Redesigning a minibinder for a Treponema restriction endonuclease

A site that mixes charged, polar and greasy groups poses a problem of compensation: a binder must push water aside and replace the interactions that the water provided. Here that site lies on a restriction endonuclease from Treponema, possibly a single domain of it, and the partner is a 91-residue minibinder. All structures and binding effects described here are computed, and none is measured in a laboratory.

Target sequence: MEITFSDLKTKIDALLKQTSEEKIIPILQDIMHTLLSGYVFKIKGNKGVVTIDPIELEAYFFKDSCFEDDCVHRNEKQKNNFGRLYVHKTKNNHLKGGTRKGMDLCLSDSENYSLAFLIRSAYLDIRENNVEERLRICGPCLLTDEVFQKLKFDYKKEYDKLESQEVLIKEEKPETEFYLSSRINVNSNKKDEFLRMVRIEDNYFTGLKEIKKLKVFDKHKK

Starting binder: MSKKEKLAEEVIKFSREADELAKKGFKAADLSIRTRDKKTGKITIFKDSADLDDEDDIEFGEEIARNIFGAEDLDIESFSPSLRKKDEDDD

A model of the two together, with the target as the first chain:
Amino acid sequence: MEITFSDLKTKIDALLKQTSEEKIIPILQDIMHTLLSGYVFKIKGNKGVVTIDPIELEAYFFKDSCFEDDCVHRNEKQKNNFGRLYVHKTKNNHLKGGTRKGMDLCLSDSENYSLAFLIRSAYLDIRENNVEERLRICGPCLLTDEVFQKLKFDYKKEYDKLESQEVLIKEEKPETEFYLSSRINVNSNKKDEFLRMVRIEDNYFTGLKEIKKLKVFDKHKK
Amino acid sequence: MSKKEKLAEEVIKFSREADELAKKGFKAADLSIRTRDKKTGKITIFKDSADLDDEDDIEFGEEIARNIFGAEDLDIESFSPSLRKKDEDDD
């Protein structure tokens, strides 16, 4: 089976050719849109399968001299980790605990840049022993906790089992509305840039933070 | 009062008590709302967390209640709040 992810890789190539923020930001937004509209993250656990269907992503991108977001973790694990999840750690590589837990989808595959997407909210589709369950989780800490619980992975001892899996699966999804905002609670020189995207599939309220600040994403706007 | 209306009042009451809960040392309130789509029968469990020190999060909790419980296509089967204290899981 050949998984090309050519739509993502083409957009990343275009991103890496840019030197101005004005051109970089729209490409980051387009990549988030591609992930939210066309991908799920599938993880095999000890007894079953958890599929993350993302609702809310935040972009974290760093490239020397082109886009220097000073909140981005530039650790080696994230830079060569395309299509895998990264469980948040301190700079000393200790797992974050308490309310600071989170997971990123990594889309960087060289030492020359760092590109990751924090998963803030998602549907979880869980399949175990022919039993199916669907959750909707808002919040990166709650999401991380629920994913580890449903995989039956011990957070401190078995996070490597999660991080070692290639999770990207292309998935046809219904057409929905997409919204942009700045990232939540970010202390960064780029805190005001619209690097958070939310997908809303239904007419119901989704339980998302700062929903009043969301602005419609127009994928056809130049 | 309907079951749906009772659950909505519990969510709103919980969000209005946030200042007192923060004074007692709680950092966040976790919400779990179980719904059933009336047409398809599909169950979705909404989980969210509100920072008790953030007034926008508290107003958001009230908005969640109004929006979810105002949705005509959903049955609300249960509401499960829980509280987390500050610094309980870190070194």

Each trial makes substitutions in the parent, meaning the best binder so far.

Trial 1 combines p.Leu31Glu in the binder's first strand with p.Phe60Lys in its second helix. The starting design has no reliable placement on the target, so neither old residue has known partners. The pair ranks worse and is dropped. Its placement is also uncertain, leaving no contacts to explain the result.

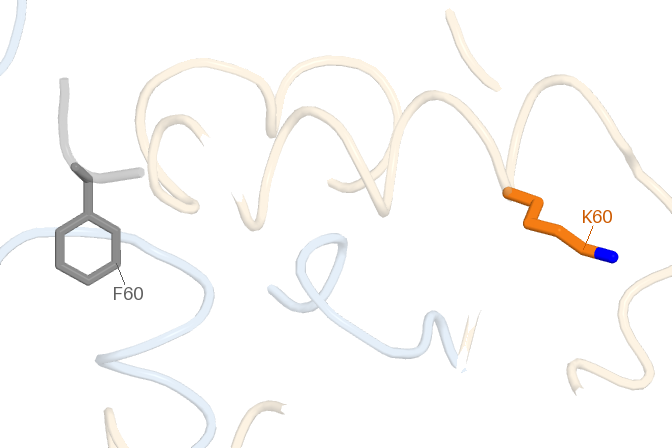
The p.Phe60Lys site, with the old binder overlaid on the new pose, has the old side chain in gray and the new in orange, with no target residue (blue in other close-ups) near enough to draw. In every panel, a dashed line is a polar contact in that particular model; the description keeps to bonds found in a majority of the models.

Trial 2 makes p.Arg84Lys in the third strand, keeping the positive charge at a position whose partners are unknown. Predicted binding is about the same, the pose remains unsettled, and the parent stays.

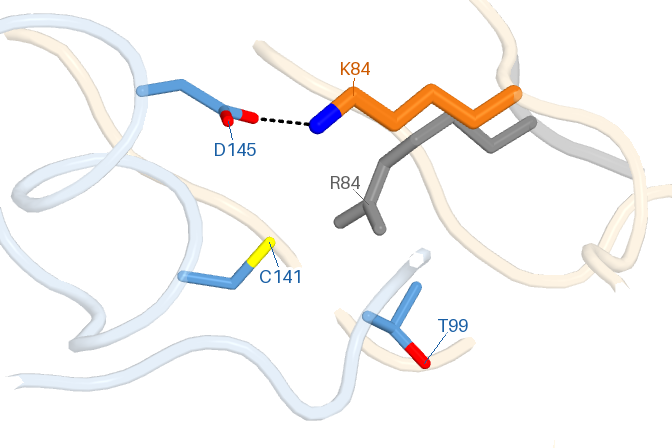
The p.Arg84Lys substitution is shown with target Thr99, Cys141 and Asp145.

Trial 3 introduces p.Asp56Pro in the second helix, again with no dependable contacts to start from. The variant comes out behind in the prediction. Proline lacks a backbone NH and may disturb the helix, although no trustworthy pose supports that inference.

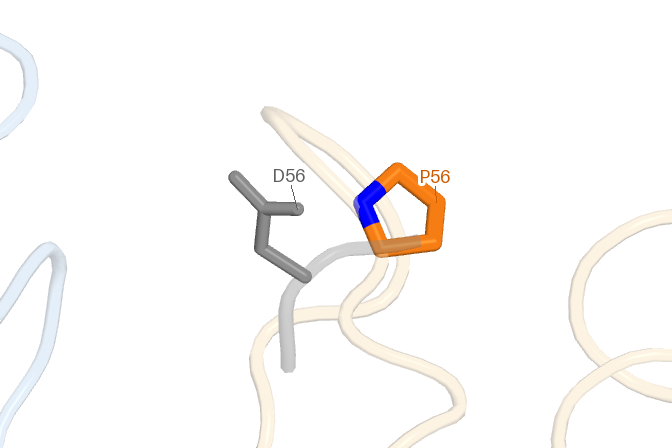
The p.Asp56Pro site is overlaid on the new pose, with no target residue in drawing range.

Trial 4, p.Asp57Leu, replaces the neighboring acid, also without assigned partners, with a hydrophobic side chain. The ranking hardly moves, and the binder still has no clear position. Asp57 stays.

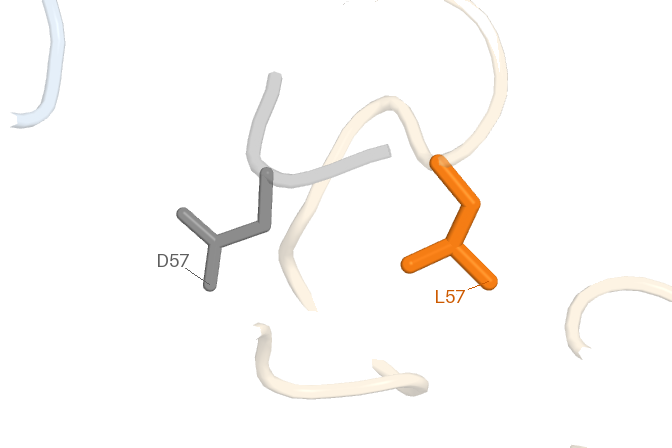
The p.Asp57Leu site is overlaid on the new pose, without nearby target residues.

Trial 5 removes two positive charges of unknown role through p.Lys27Asn in the first strand and p.Lys47Ile in the second. Together they are expected to hurt binding. The complex is too uncertain to show why, and both lysines remain.

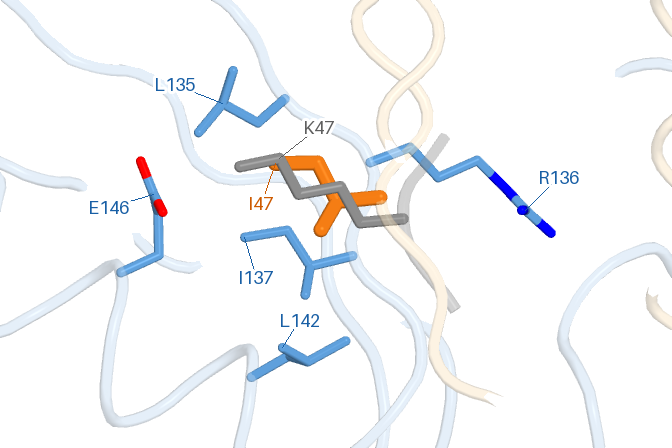
The p.Lys47Ile substitution appears with target Leu135, Arg136, Ile137, Leu142 and Glu146.

Trial 6, p.Ile64Thr, puts a smaller, more polar residue in the second helix, where the isoleucine has no established contact. Predicted affinity is essentially unchanged. No firm pose emerges, and the starting design remains the parent.

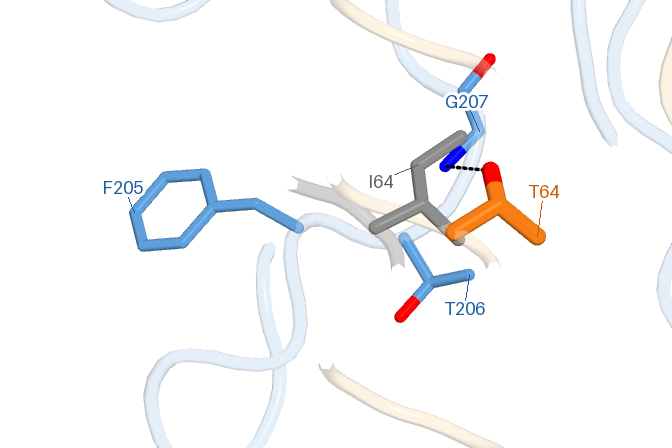
The p.Ile64Thr substitution appears with target Phe205, Thr206 and Gly207.

Trial 7 pairs a charge reversal in the second strand, p.Asp48Lys, with p.Ile64Leu in the second helix. Neither old residue has defined partners. This design is predicted to bind far better and becomes the parent, now with a credible pose. Binder Lys48 lies against target Cys138 and Gly207 and hydrogen bonds to the Gly207 backbone, while binder Leu64 makes no consistent contact. Lysine's long hydrocarbon stem and terminal amine plausibly suit both packing and reaching a backbone carbonyl, but the trial does not separate the two substitutions.

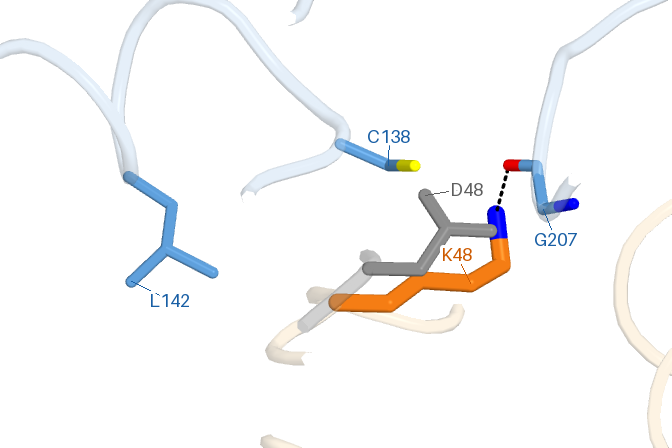
The p.Asp48Lys substitution is shown with target Cys138, Leu142 and Gly207.

Trial 8 makes p.Glu63Val in the second helix, where the glutamate only grazes target Tyr204 and Phe205. It ranks worse and is not kept. The pose shifts, bringing binder Val63 and Phe60 against target Leu208, while binder Lys48 loses its hold on target Gly207. The new hydrophobic contacts seem to come at the expense of a better overall arrangement.

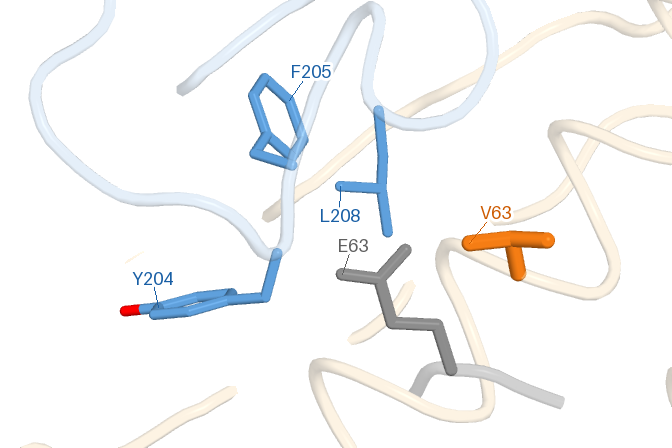
The p.Glu63Val substitution is shown with target Tyr204, Phe205 and Leu208.

Trial 9, p.Phe60Glu, replaces a ring on the same helix that rests on target Phe205 and Gly207. The variant comes out ahead in the prediction and is carried forward. Binder Glu60 hydrogen bonds to target Thr206 and fits against Gly207 and Ile211. Elsewhere, binder Ile45 gains contact with target Glu133, and binder Asp57 with target Lys209. A carboxylate may suit this partly polar, lysine-bearing loop better than a ring that offers mainly nonpolar surface.

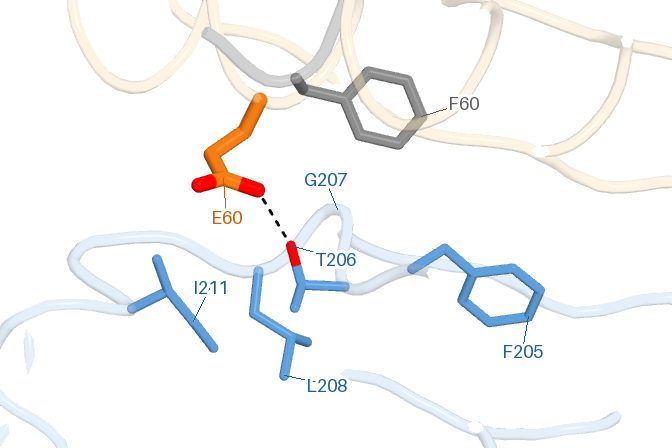
The p.Phe60Glu substitution appears with target Phe205, Thr206, Gly207, Leu208 and Ile211.

Trial 10 combines p.Asp57Gln in the second helix with p.Asp90Glu in the tail. The old aspartates form salt bridges with target Lys209 and Arg100, respectively. The pair is expected to reduce affinity greatly and is discarded. Binder Gln57 merely brushes target Asn185, binder Glu90 brushes target Lys156, and binder Ile45 loses its backbone hydrogen bond to target Arg134. Binder Lys27 also approaches the like-charged target Arg100. These changes suggest a broad rearrangement, which cannot be assigned to either substitution alone.

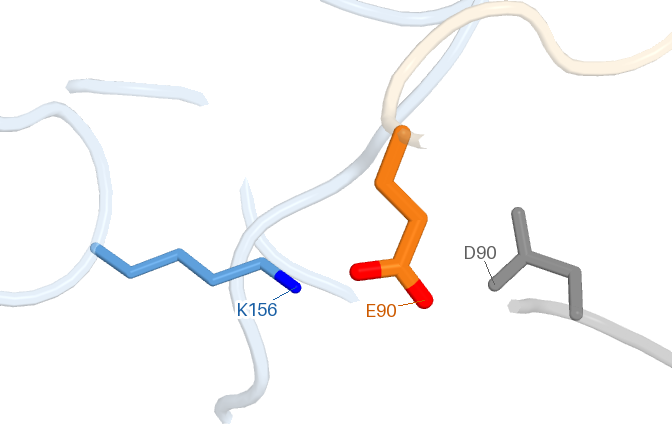
The p.Asp90Glu site is overlaid on the new pose beside target Lys156.

Trial 11 makes p.Lys48Asp and p.Leu64Thr. In this parent, Lys48 holds target Cys138 and Gly207, and Leu64 now leans on target Phe205. The design ranks far worse, so the parent stands. Both new residues touch target Gly207, with Thr64 hydrogen bonding to its backbone, but they give up the Cys138 and Phe205 contacts. Binder Ser49 also loses its backbone pairing with target Cys138. Weaker strand pairing and lost hydrophobic cover could both contribute.

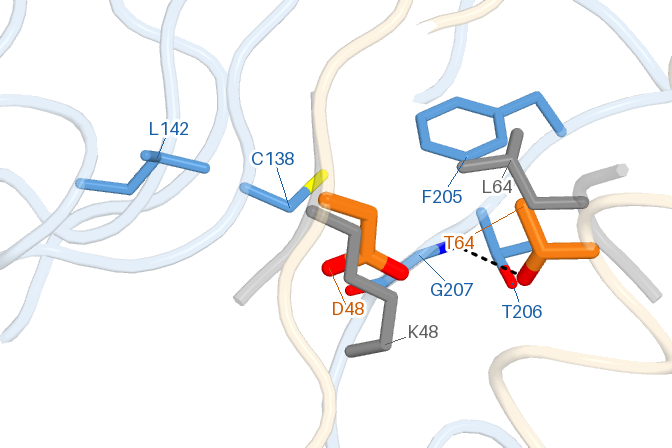
The p.Lys48Asp and p.Leu64Thr substitutions appear with target Cys138, Leu142, Phe205, Thr206 and Gly207.

Trial 12 alters the second strand through p.Phe46Met and p.Lys47Ala. Binder Phe46 sits against target Arg136 and Phe205, while binder Lys47 lies across target Leu135 and Ile137 and forms a salt bridge with Glu146. The variant is predicted to bind far worse and is set aside. Binder Met46 meets target Tyr204 instead. Binder Ala47 retains the backbone hydrogen bonds to target Arg136 and Cys138 but loses the packing and the salt bridge. Backbone pairing apparently needs side-chain support, though each residue's share is unresolved.

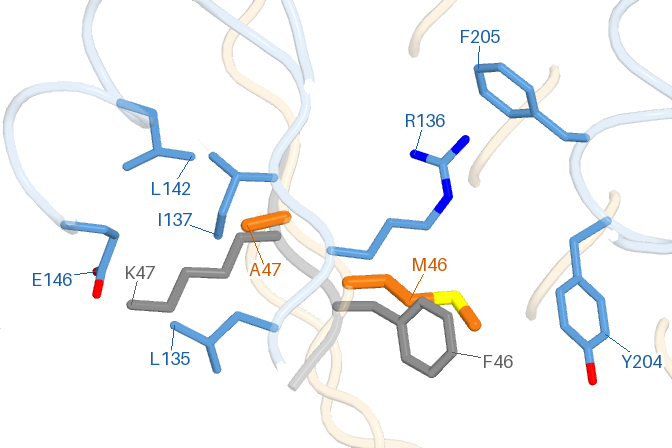
The p.Phe46Met and p.Lys47Ala substitutions are shown with target residues including Leu135, Arg136, Ile137, Glu146, Tyr204 and Phe205.

Trial 13, p.Leu31Ile, changes the branching of a first-strand residue that has no lasting target contact. It comes out level in the prediction, and Leu31 stays. The isoleucine likewise finds no partner. The salt bridge from binder Asp57 to target Lys209 disappears, which suggests that this bridge is dispensable.

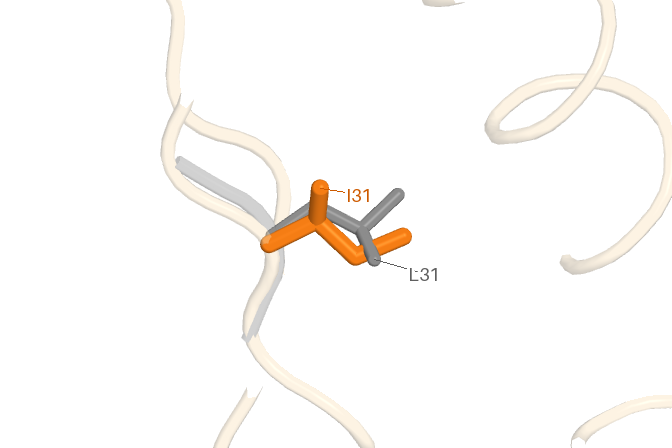
The p.Leu31Ile site has no target residue close enough to draw.

Trial 14 reverses a charge with p.Glu60Arg, where the glutamate hydrogen bonds to target Thr206 and touches Gly207 and Ile211. The variant falls far behind in the prediction, and Glu60 is retained. The arginine settles against target Glu210, while binder Ile45, Phe46 and Lys47 each lose packing. A long positive side chain may fit poorly near target Lys209 and unseat the strand. Lysine at this position in trial 1 agrees with that reading, although it comes with another substitution and an uncertain pose.

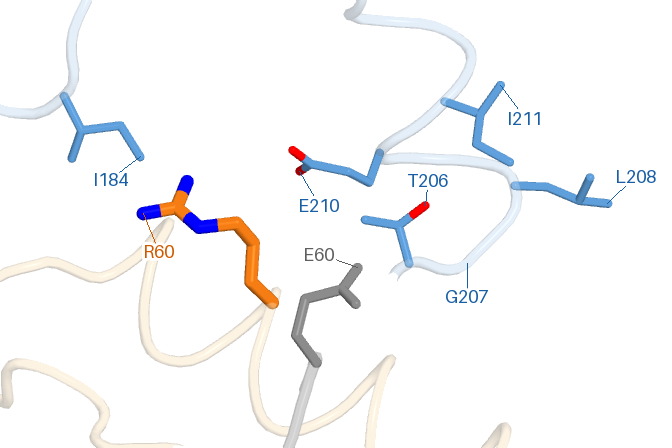
The p.Glu60Arg substitution appears with target Ile184, Thr206, Gly207, Leu208, Glu210 and Ile211.

Trial 15 makes p.Ser82Thr and p.Lys85Pro in the third strand. The serine has no persistent partner, and the lysine only skims target Gly98 and Thr99. The pair is expected to enhance affinity and is kept. Binder Thr82 still lacks a steady contact and Pro85 scarcely reaches target Thr99, but binder Asp87 trades a hydrogen bond to target Gly97 for packing and hydrogen bonds with Thr99. Proline may restrict the backbone and so position the tail, though threonine's preference for strands could also matter.

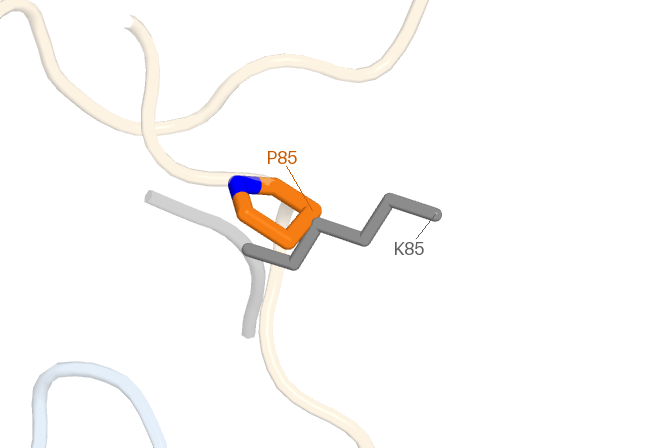
The p.Lys85Pro site is shown with no target residue in drawing range.

The best design carries p.Asp48Lys, p.Phe60Glu, p.Ile64Leu, p.Ser82Thr and p.Lys85Pro. It is predicted to bind far better than the start, with a confidently modelled interface.

Final binder: MSKKEKLAEEVIKFSREADELAKKGFKAADLSIRTRDKKTGKITIFKKSADLDDEDDIEEGEELARNIFGAEDLDIESFSPTLRPKDEDDD

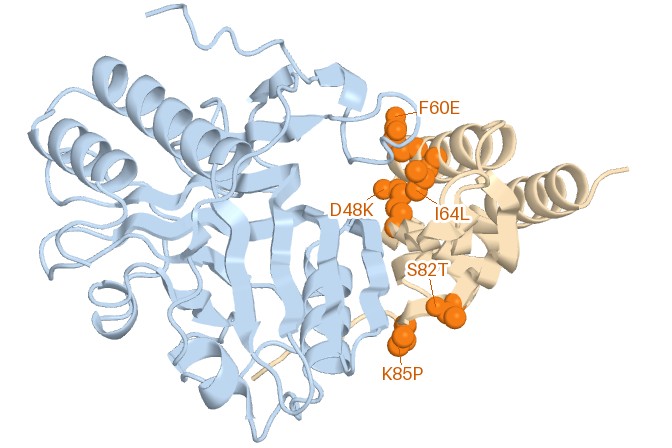
The final complex shows the target in pale blue and the binder in pale orange, with side chains that differ from the start as orange spheres.

The predictions favor a binder whose residues 45, 47 and 49 pair backbone to backbone with the target strand from Arg134 to Cys138. That binder strand is best furnished with substantial side chains: hydrophobic Ile45, aromatic Phe46, Lys47 to reach target Glu146, and Lys48 to reach the backbone of target Gly207. Beside it, nonpolar binder residues Leu64, Ile68 and Leu74 join Phe46 around target Phe205, and glutamate is the preferred residue among those tried at position 60. Acids meet the target's positive groups, with binder Asp51 and Asp54 at target Lys209, and binder Asp87, Asp89 and Asp90 at target Arg100, in a tail preceded by Thr82 and Pro85.

The predictions disfavor a positive charge at binder position 60, valine at 63, and the paired changes that trim 46 and 47 or put short polar residues at 48 and 64. They also favor keeping the aspartates at 57 and 90 over lengthening both, however conservative those substitutions look.